# A minibinder against a Mesotoga protease inhibitor I42 family protein

The target is a protease inhibitor I42 family protein from an unclassified Mesotoga, possibly just one domain of it.

Target sequence: MNTLSVGEIATMELQENGSTGYIWDVKITNPNVVSLIYEGSIFERKFLDDSALVGAPYNVQWVFEAQQPGETVVIFSLRRPWESVHPIQTFAINIAVE

Starting binder sequence: KLRLKASWDVDVDKEEGLIKVKFKFEVEDDDGDVTVQEPLFIIFRRRDDDDDDDKRRLTFEFSSRSPDDDEEIEVEIEVEV

In silico complex, binder last:
Amino acid sequence: MNTLSVGEIATMELQENGSTGYIWDVKITNPNVVSLIYEGSIFERKFLDDSALVGAPYNVQWVFEAQQPGETVVIFSLRRPWESVHPIQTFAINIAVE
Amino acid sequence: KLRLKASWDVDVDKEEGLIKVKFKFEVEDDDGDVTVQEPLFIIFRRRDDDDDDDKRRLTFEFSSRSPDDDEEIEVEIEVEV
Repeated sequence: MNTLSVGEIATMELQENGSTGYIWDVKITNPNVVSLIYEGSIFERKFLDDSALVGAPYNVQWVFEAQQPGETVVIFSLRRPWESVHPIQTFAINIAVE
Repeated sequence: KLRLKASWDVDVDKEEGLIKVKFKFEVEDDDGDVTVQEPLFIIFRRRDDDDDDDKRRLTFEFSSRSPDDDEEIEVEIEVEV
């Protein structure tokens, strides 16, 4: 169980391959316990003139904040939004807030 | 048929109050095609938390499912820090 105190921050970075159409969908089972406060793409700017190649993978970052005591699961599901099938990958994190 | 290879590395930065878990998941299908995911999970501790007597147990579950063969493989990961 990943234990956080109220006000603590956890982040997850996952890779998306834009050419495949697969994106990570995030669900929080108890959103009163942990809330998503930021979601955005991360581009490592090691080179100022660097532009992402079409179809190159990139990281997406989610930032979560512990809001109140309780337990929740954060579930990342890799799927195409237009398809009604099970995700091809999932990553689940159990969080306890105290 | 899917094959899953999982590894992870934990880095605790006490000066910044960070616990970082880097994962690597390699999923290979019967054709030898490998899909790689490298998640990075970070906990940011609030202030100087000096209660190192409280070991933290981190738990994660990763799964992969074949879209063509309806096969699923999963791994549960437990890390003590």

All structures and outcomes here are predictions from a structural model, plausible but not verified by measurement.

## The paired strands and neighboring loops

Step 1 mutates the binder's Leu40 to Lys and Ser63 to Thr. Leu40 pairs its backbone with target Glu13 and rests against that residue, while Ser63 hydrogen-bonds to target Thr90 through both backbone and side chain. Computed binding goes up, and this becomes the baseline. Both positions keep their contacts, Thr63 adds a hydrogen bond to the Thr90 backbone, and binder Thr59 now pairs with target Asn94. Threonine suits a strand, and lysine complements a nearby glutamate, so either mutation could be responsible.

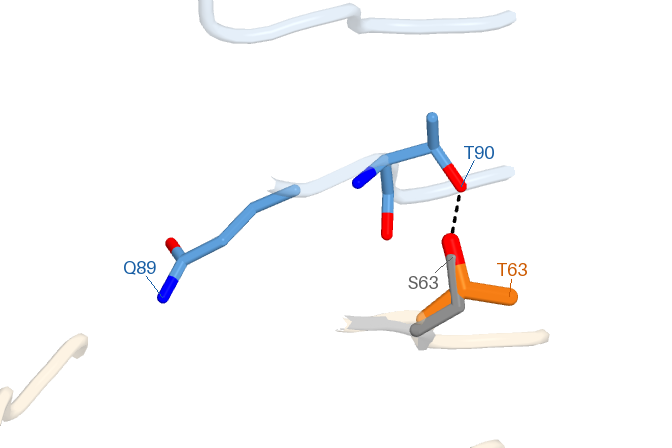
Ser63 to Thr beside target Gln89 and Thr90, with the old side chain in gray, the new one in orange and target residues in blue. Dashes in these pictures mark polar contacts in a single prediction; some don't hold up in repeat predictions, and the text doesn't count them.

Step 2 changes Pro39 to Tyr and Arg65 to Leu. Pro39 nestles against target Leu14 and Phe91; Arg65 lies against target His86 and Ile88 and pairs with the Ile88 backbone. Computed binding goes down sharply, and the pair is dropped. The model cannot place this binder with confidence. A bulky tyrosine may not fit where the compact proline sits, though the two mutations cannot be separated.

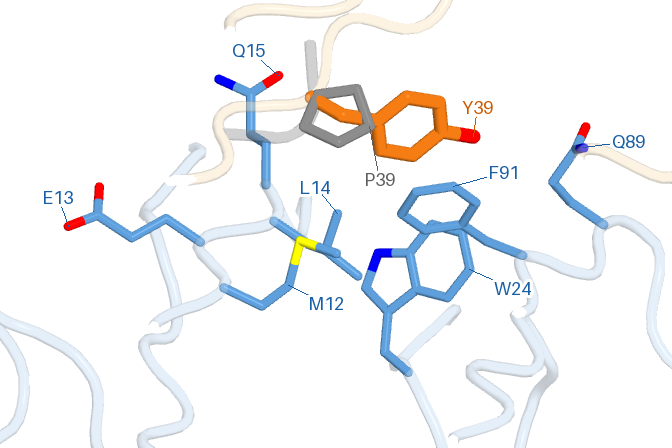
Pro39 to Tyr, with nearby target residues including Leu14, Trp24 and Phe91.

In step 3, Thr59 becomes Asn. The threonine touches target Asn94 and pairs with its backbone. This time computed binding goes up, so Asn59 joins Lys40 and Thr63 in the baseline. It preserves both interactions and adds a side-chain hydrogen bond to Asn94. An amide can both donate and accept hydrogen bonds, and this polar match probably explains the gain.

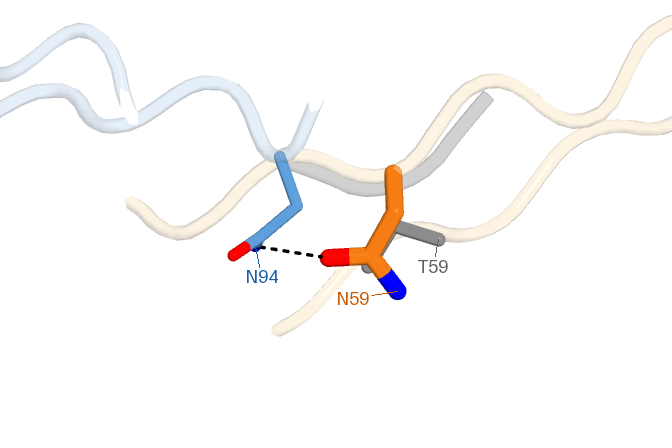
Thr59 to Asn next to target Asn94.

## Side chains facing target Phe91 and Thr11

Step 4 mutates Phe62 to Lys, replacing a ring that lies against target Gln89 and Phe91. Computed binding goes down steeply, and Phe62 stays. The lysine hydrogen-bonds to Gln89 and still touches Phe91, but farther away binder Arg56 loses its salt bridge to target Glu8, and binder Arg57 lets go of target Met1 and Thr3. A flexible, charged chain is probably a poor substitute for a broad nonpolar surface, even with a new hydrogen bond.

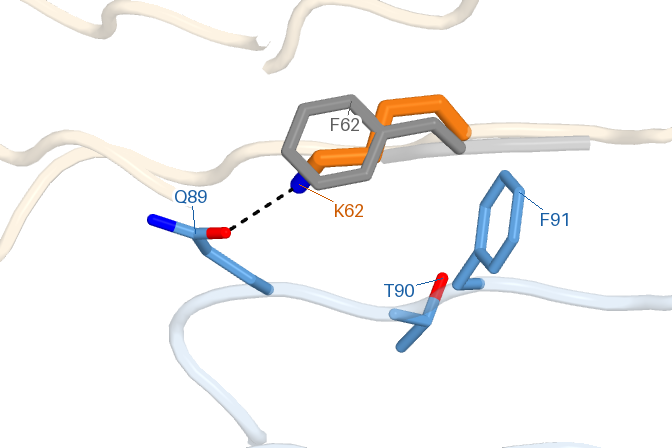
Phe62 to Lys with target Gln89, Thr90 and Phe91.

Step 5 turns Ile42 into Glu. The isoleucine's only steady contact is a backbone pairing with target Thr11. The result is a large drop in computed binding, so the baseline stands. That pairing survives, and the local contacts do not explain the loss, although binder Arg57 again releases target Met1 and Thr3. Isoleucine favors strand geometry more than glutamate does, so it may help hold this edge of the binder in shape.

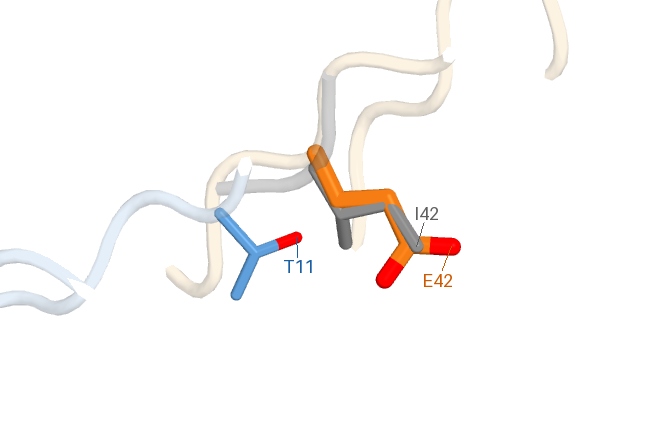
Ile42 to Glu opposite target Thr11.

Step 6 combines Phe44 to His with Phe62 to Lys. Phe44 pairs with the backbone of target Ile9 and covers Ile9 and Thr11, while Phe62 meets target Gln89 and Phe91. Computed binding goes far down, and neither mutation is kept. His44 stays on Ile9 and hydrogen-bonds to Thr11, and Lys62 makes the same contacts as before. Since Lys62 alone is enough for a large loss, this says little about the histidine.

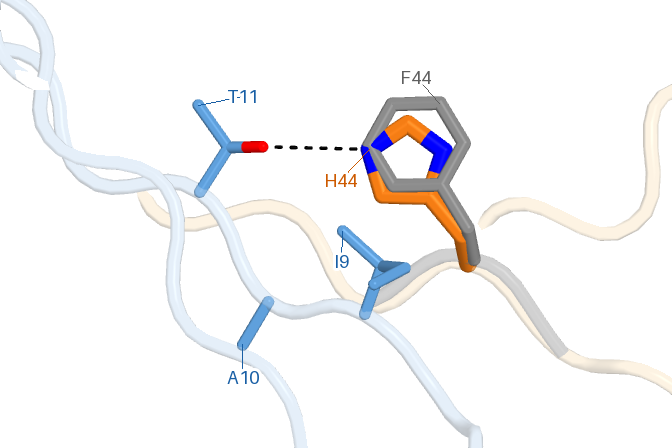
Phe44 to His alongside target Ile9, Ala10 and Thr11.

Step 7 pairs Glu38 to Leu with Phe62 to Lys. Glu38, in a loop, hydrogen-bonds through its backbone to target Gln15, and Phe62 rests on target Gln89 and Phe91. Down goes computed binding, by a wide margin, leaving the baseline as it is. No reliable bound arrangement emerges. Lys62 is again the likely cause, with any contribution from Leu38 hidden.

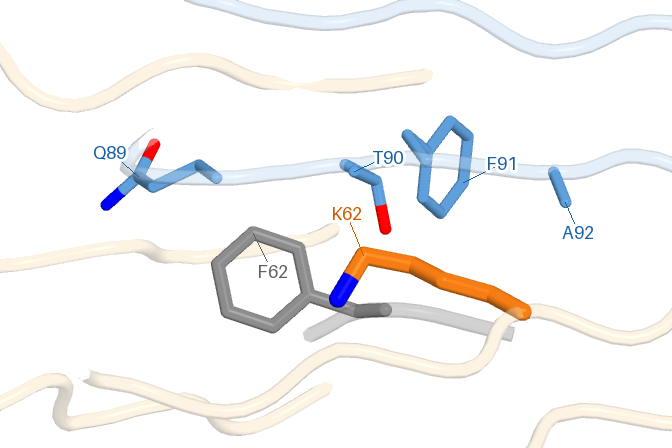
Phe62 to Lys overlaid on the baseline pose, near target Gln89, Thr90, Phe91 and Ala92.

## The region around target Met12 and Gln15, and positions away from it

Step 8 makes Glu38 to Leu together with Ile73 to Val. Glu38 offers its backbone to target Gln15, and Ile73 has no lasting contact with the target. Computed binding holds about level, and the pair is not adopted. Leu38 keeps the hydrogen bond, as a backbone contact allows, and Val73 remains out of contact. This supports blaming Lys62 in step 7.

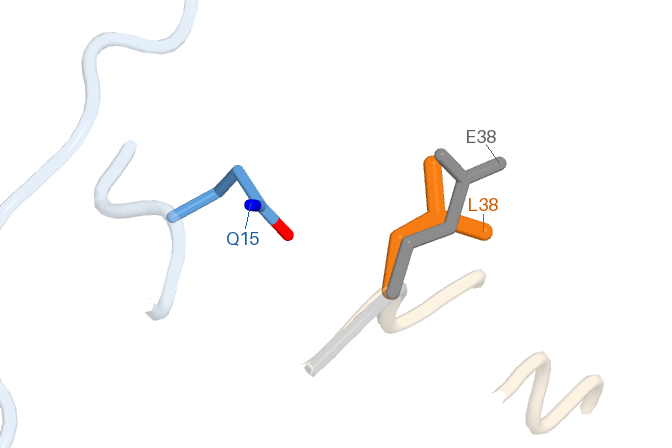
Glu38 to Leu beside target Gln15.

Step 9 mutates Phe41 to Tyr and Phe44 to His. Phe41 sits against target Ala10, Met12 and Ile93, and Phe44 against target Ile9 and Thr11. Computed binding goes down heavily, so both phenylalanines remain. Tyr41 keeps its neighbors and also reaches target Asn2, His44 loses touch with Thr11, and binder Arg57 leaves target Met1 and Thr3. The tyrosine hydroxyl may be unwelcome in this nonpolar site, but this step cannot apportion the loss.

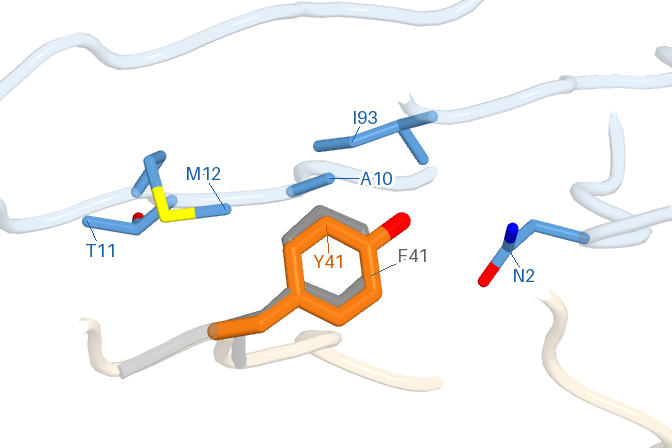
Phe41 to Tyr among target Asn2, Ala10, Thr11, Met12 and Ile93.

Step 10 changes Leu18 to Ile, at a strand position with no steady target contact. Computed binding is essentially unchanged, and Leu18 is retained. The isoleucine makes no steady contact either, so this conservative swap probably leaves the interface undisturbed.

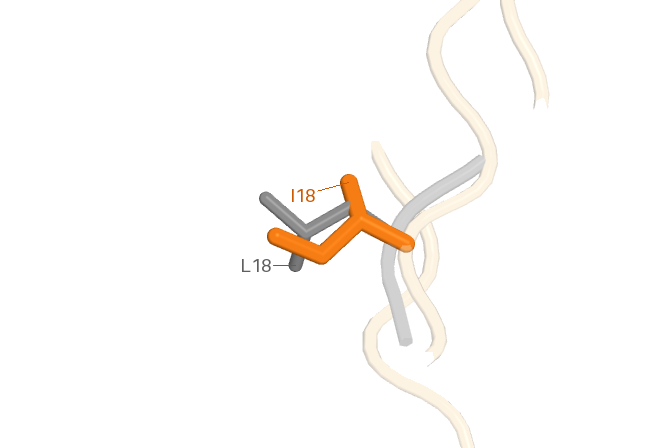
Leu18 to Ile, with no target residue near enough to draw.

Step 11 joins Phe41 to Tyr with Ile42 to Glu. Phe41 contacts target Ala10, Met12 and Ile93, and Ile42 pairs with target Thr11. A steep fall in computed binding follows, and the variant is set aside. Both positions keep those contacts, but binder Asn59 loses its backbone pairing with target Asn94. Glu42 is already costly alone, so the effect of Tyr41 remains uncertain.

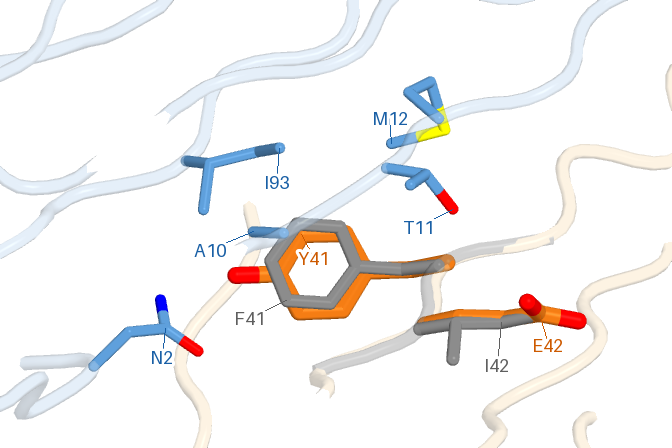
Phe41 to Tyr and Ile42 to Glu, with target Asn2, Ala10, Thr11, Met12 and Ile93.

Step 12 mutates Phe41 to Asp and Arg56 to Gln. Phe41 occupies the patch formed by target Ala10, Met12 and Ile93; Arg56 forms a salt bridge with target Glu8 and a hydrogen bond to the backbone of target Thr3. Computed binding goes down drastically, and the baseline is kept. The model finds no convincing placement. Burying a carboxylate among nonpolar groups is usually expensive, and glutamine cannot form the salt bridge, so both may contribute.

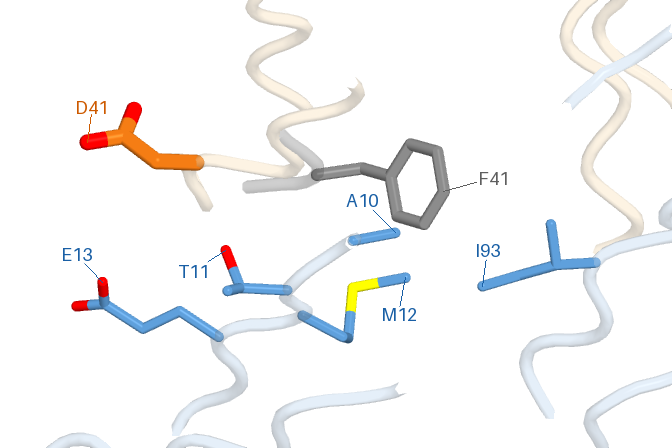
Phe41 to Asp superimposed on the baseline pose, near target Ala10, Met12 and Ile93.

## The target's N-terminal loop and Ile9

Step 13 makes Phe44 to His alone, at the position covering target Ile9 and Thr11. Computed binding barely moves, and Phe44 stays. The histidine maintains the backbone pairing and side-chain contact with Ile9 and hydrogen-bonds to Thr11. A polar ring seems acceptable beside that threonine. This points to Tyr41 as the likelier problem in step 9, although the combination could also matter.

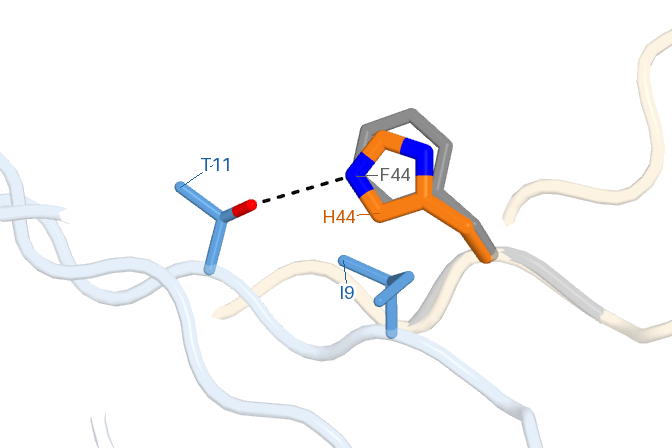
Phe44 to His with target Ile9 and Thr11.

Step 14 shortens Arg46 to Ala. This loop arginine hydrogen-bonds to the backbone of target Val6, lies along target Gly7 and Glu8, and bonds to Glu8 through its own backbone. Computed binding stays about where it was, and the mutation is not carried forward. Ala46 only grazes Glu8. The arginine's contacts evidently add little, perhaps because water competes well for hydrogen bonds at a loop.

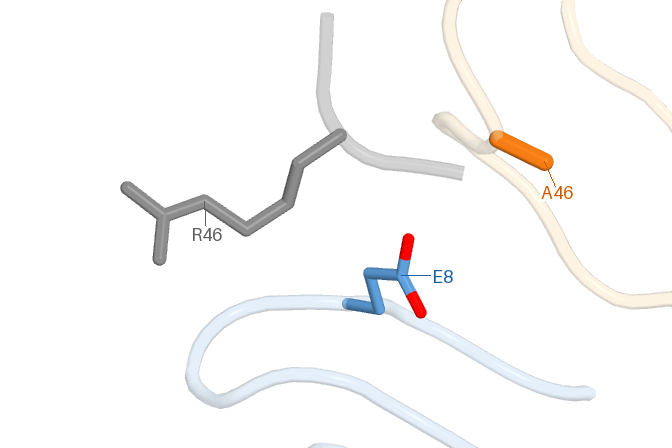
Arg46 to Ala near target Glu8, with the old binder laid onto the new pose.

Step 15 swaps Ile43 to Leu, where the binder touches target Leu4. There is no appreciable change in computed binding, so Ile43 remains. Leucine keeps the contact, suggesting that either nonpolar shape serves. A salt bridge that the baseline's Lys40 forms with target Glu13 disappears here without evident cost.

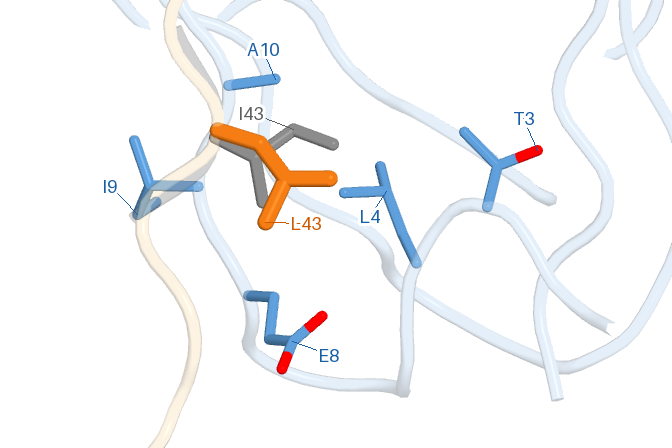
Ile43 to Leu beside target Leu4, with Thr3, Glu8, Ile9 and Ala10 nearby.

## The target surface from His86 to Ile93

Step 16 combines Phe23 to Tyr and Phe41 to Ser. Phe23 leans on target Phe91, and Phe41 on target Ala10, Met12 and Ile93. Computed binding goes down a long way, and both mutations are discarded. The complex can no longer be modelled confidently. Serine would leave much of the nonpolar patch uncovered, though Tyr23 may share the blame.

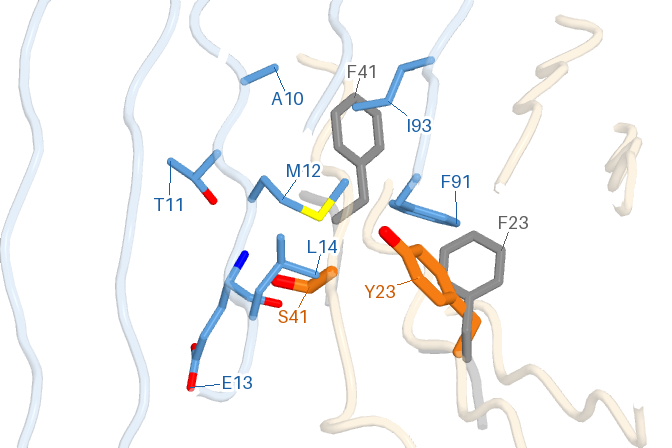
Phe41 to Ser and Phe23 to Tyr overlaid on the baseline pose, near target Ala10, Met12, Phe91 and Ile93.

Step 17 mutates only Phe41, to Asn, removing the ring from target Ala10, Met12 and Ile93. Computed binding plunges, and Phe41 is retained. Once more the binder has no dependable position on the target. This single mutation shows that position 41 matters in its own right. Together with the Asp, Ser and Tyr variants, it suggests a site that prefers a large side chain free of polar groups.

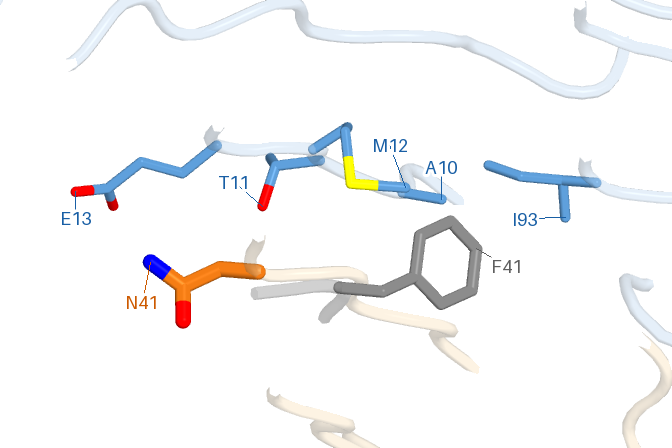
Phe41 to Asn placed on the baseline pose, with target residues including Ala10, Met12 and Ile93.

Step 18 changes Phe62 to Leu, at the contact with target Gln89 and Phe91. Computed binding goes down markedly, leaving the baseline in place. Leucine still touches Phe91 but no longer Gln89, and binder Arg57 slips off target Met1 and Thr3. Charge therefore cannot be the whole explanation at this position: both Leu and Lys lack the broad, flat ring that seems to be needed.

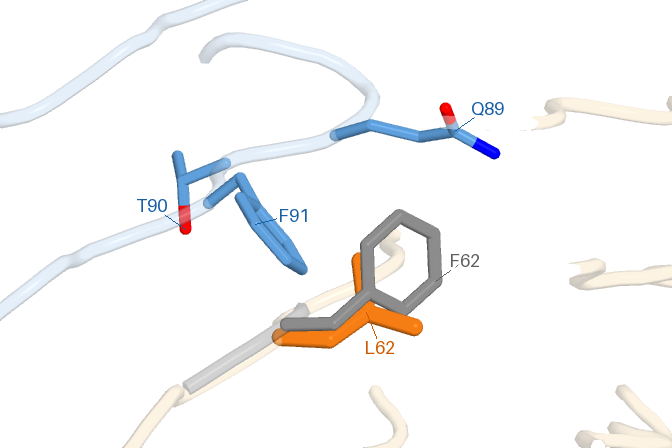
Phe62 to Leu against target Gln89, Thr90 and Phe91.

Step 19 mutates Arg65 to Tyr. The arginine rests on target His86 and Ile88 and pairs with the Ile88 backbone. Computed binding remains much the same, and Arg65 stays. Tyrosine reproduces these contacts, so the positive charge appears dispensable. That casts more suspicion on Tyr39 in step 2, although Leu65 is never tried alone.

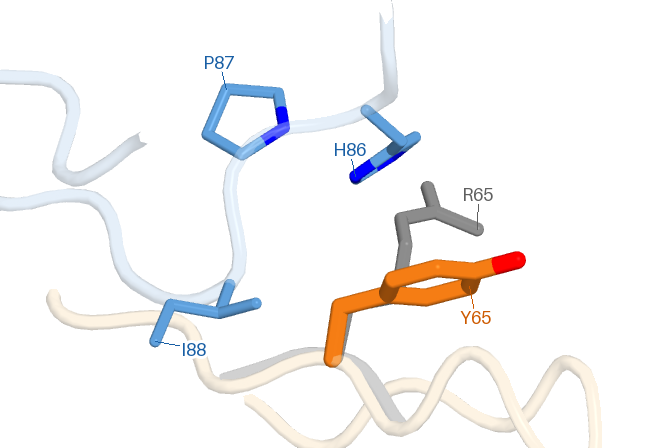
Arg65 to Tyr beside target His86, Pro87 and Ile88.

## The whole interface

The best design is the baseline from step 3, carrying Leu40 to Lys, Thr59 to Asn and Ser63 to Thr. Its computed binding is higher than that of the starting binder, and its interface is modelled with confidence.

Final binder sequence: KLRLKASWDVDVDKEEGLIKVKFKFEVEDDDGDVTVQEPKFIIFRRRDDDDDDDKRRLNFEFTSRSPDDDEEIEVEIEVEV

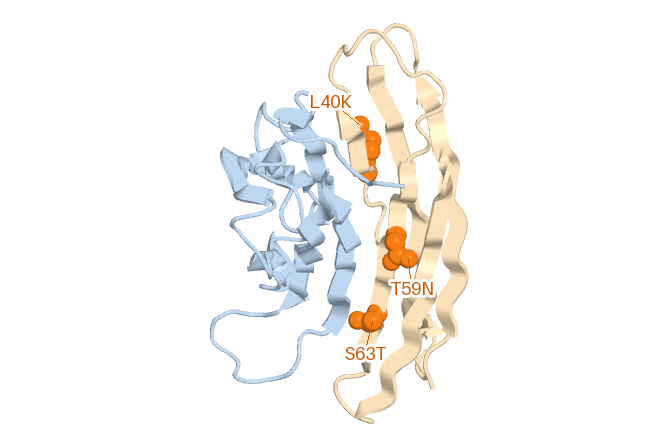
The final complex, with the target in pale blue, the binder in pale orange and the side chains that differ from the start as orange spheres.

The predictions favor a binder that pairs with two target strands: binder positions 40 to 44 run along target Glu13 to Ile9, and positions 59 to 65 along target Asn94 to Ile88. They favor phenylalanine at binder position 41, against target Ala10, Met12 and Ile93, and at 62, against target Gln89 and Phe91. The binder's Phe23, Phe25, Pro39 and Phe60 also surround target Phe91, though their individual importance is untested.

Polar partners are favored where the target is polar: Asn59 opposite target Asn94 and, supported only as a pair, Lys40 and Thr63 opposite target Glu13 and Thr90. Binder positions 38, 43, 44, 46 and 65 can each take at least one alternative with little computed effect.

The predictions argue against small polar or charged residues at 41, and probably tyrosine there too; against Leu or Lys at 62; and against Glu at 42, where Ile is preferred even though only its backbone holds the target.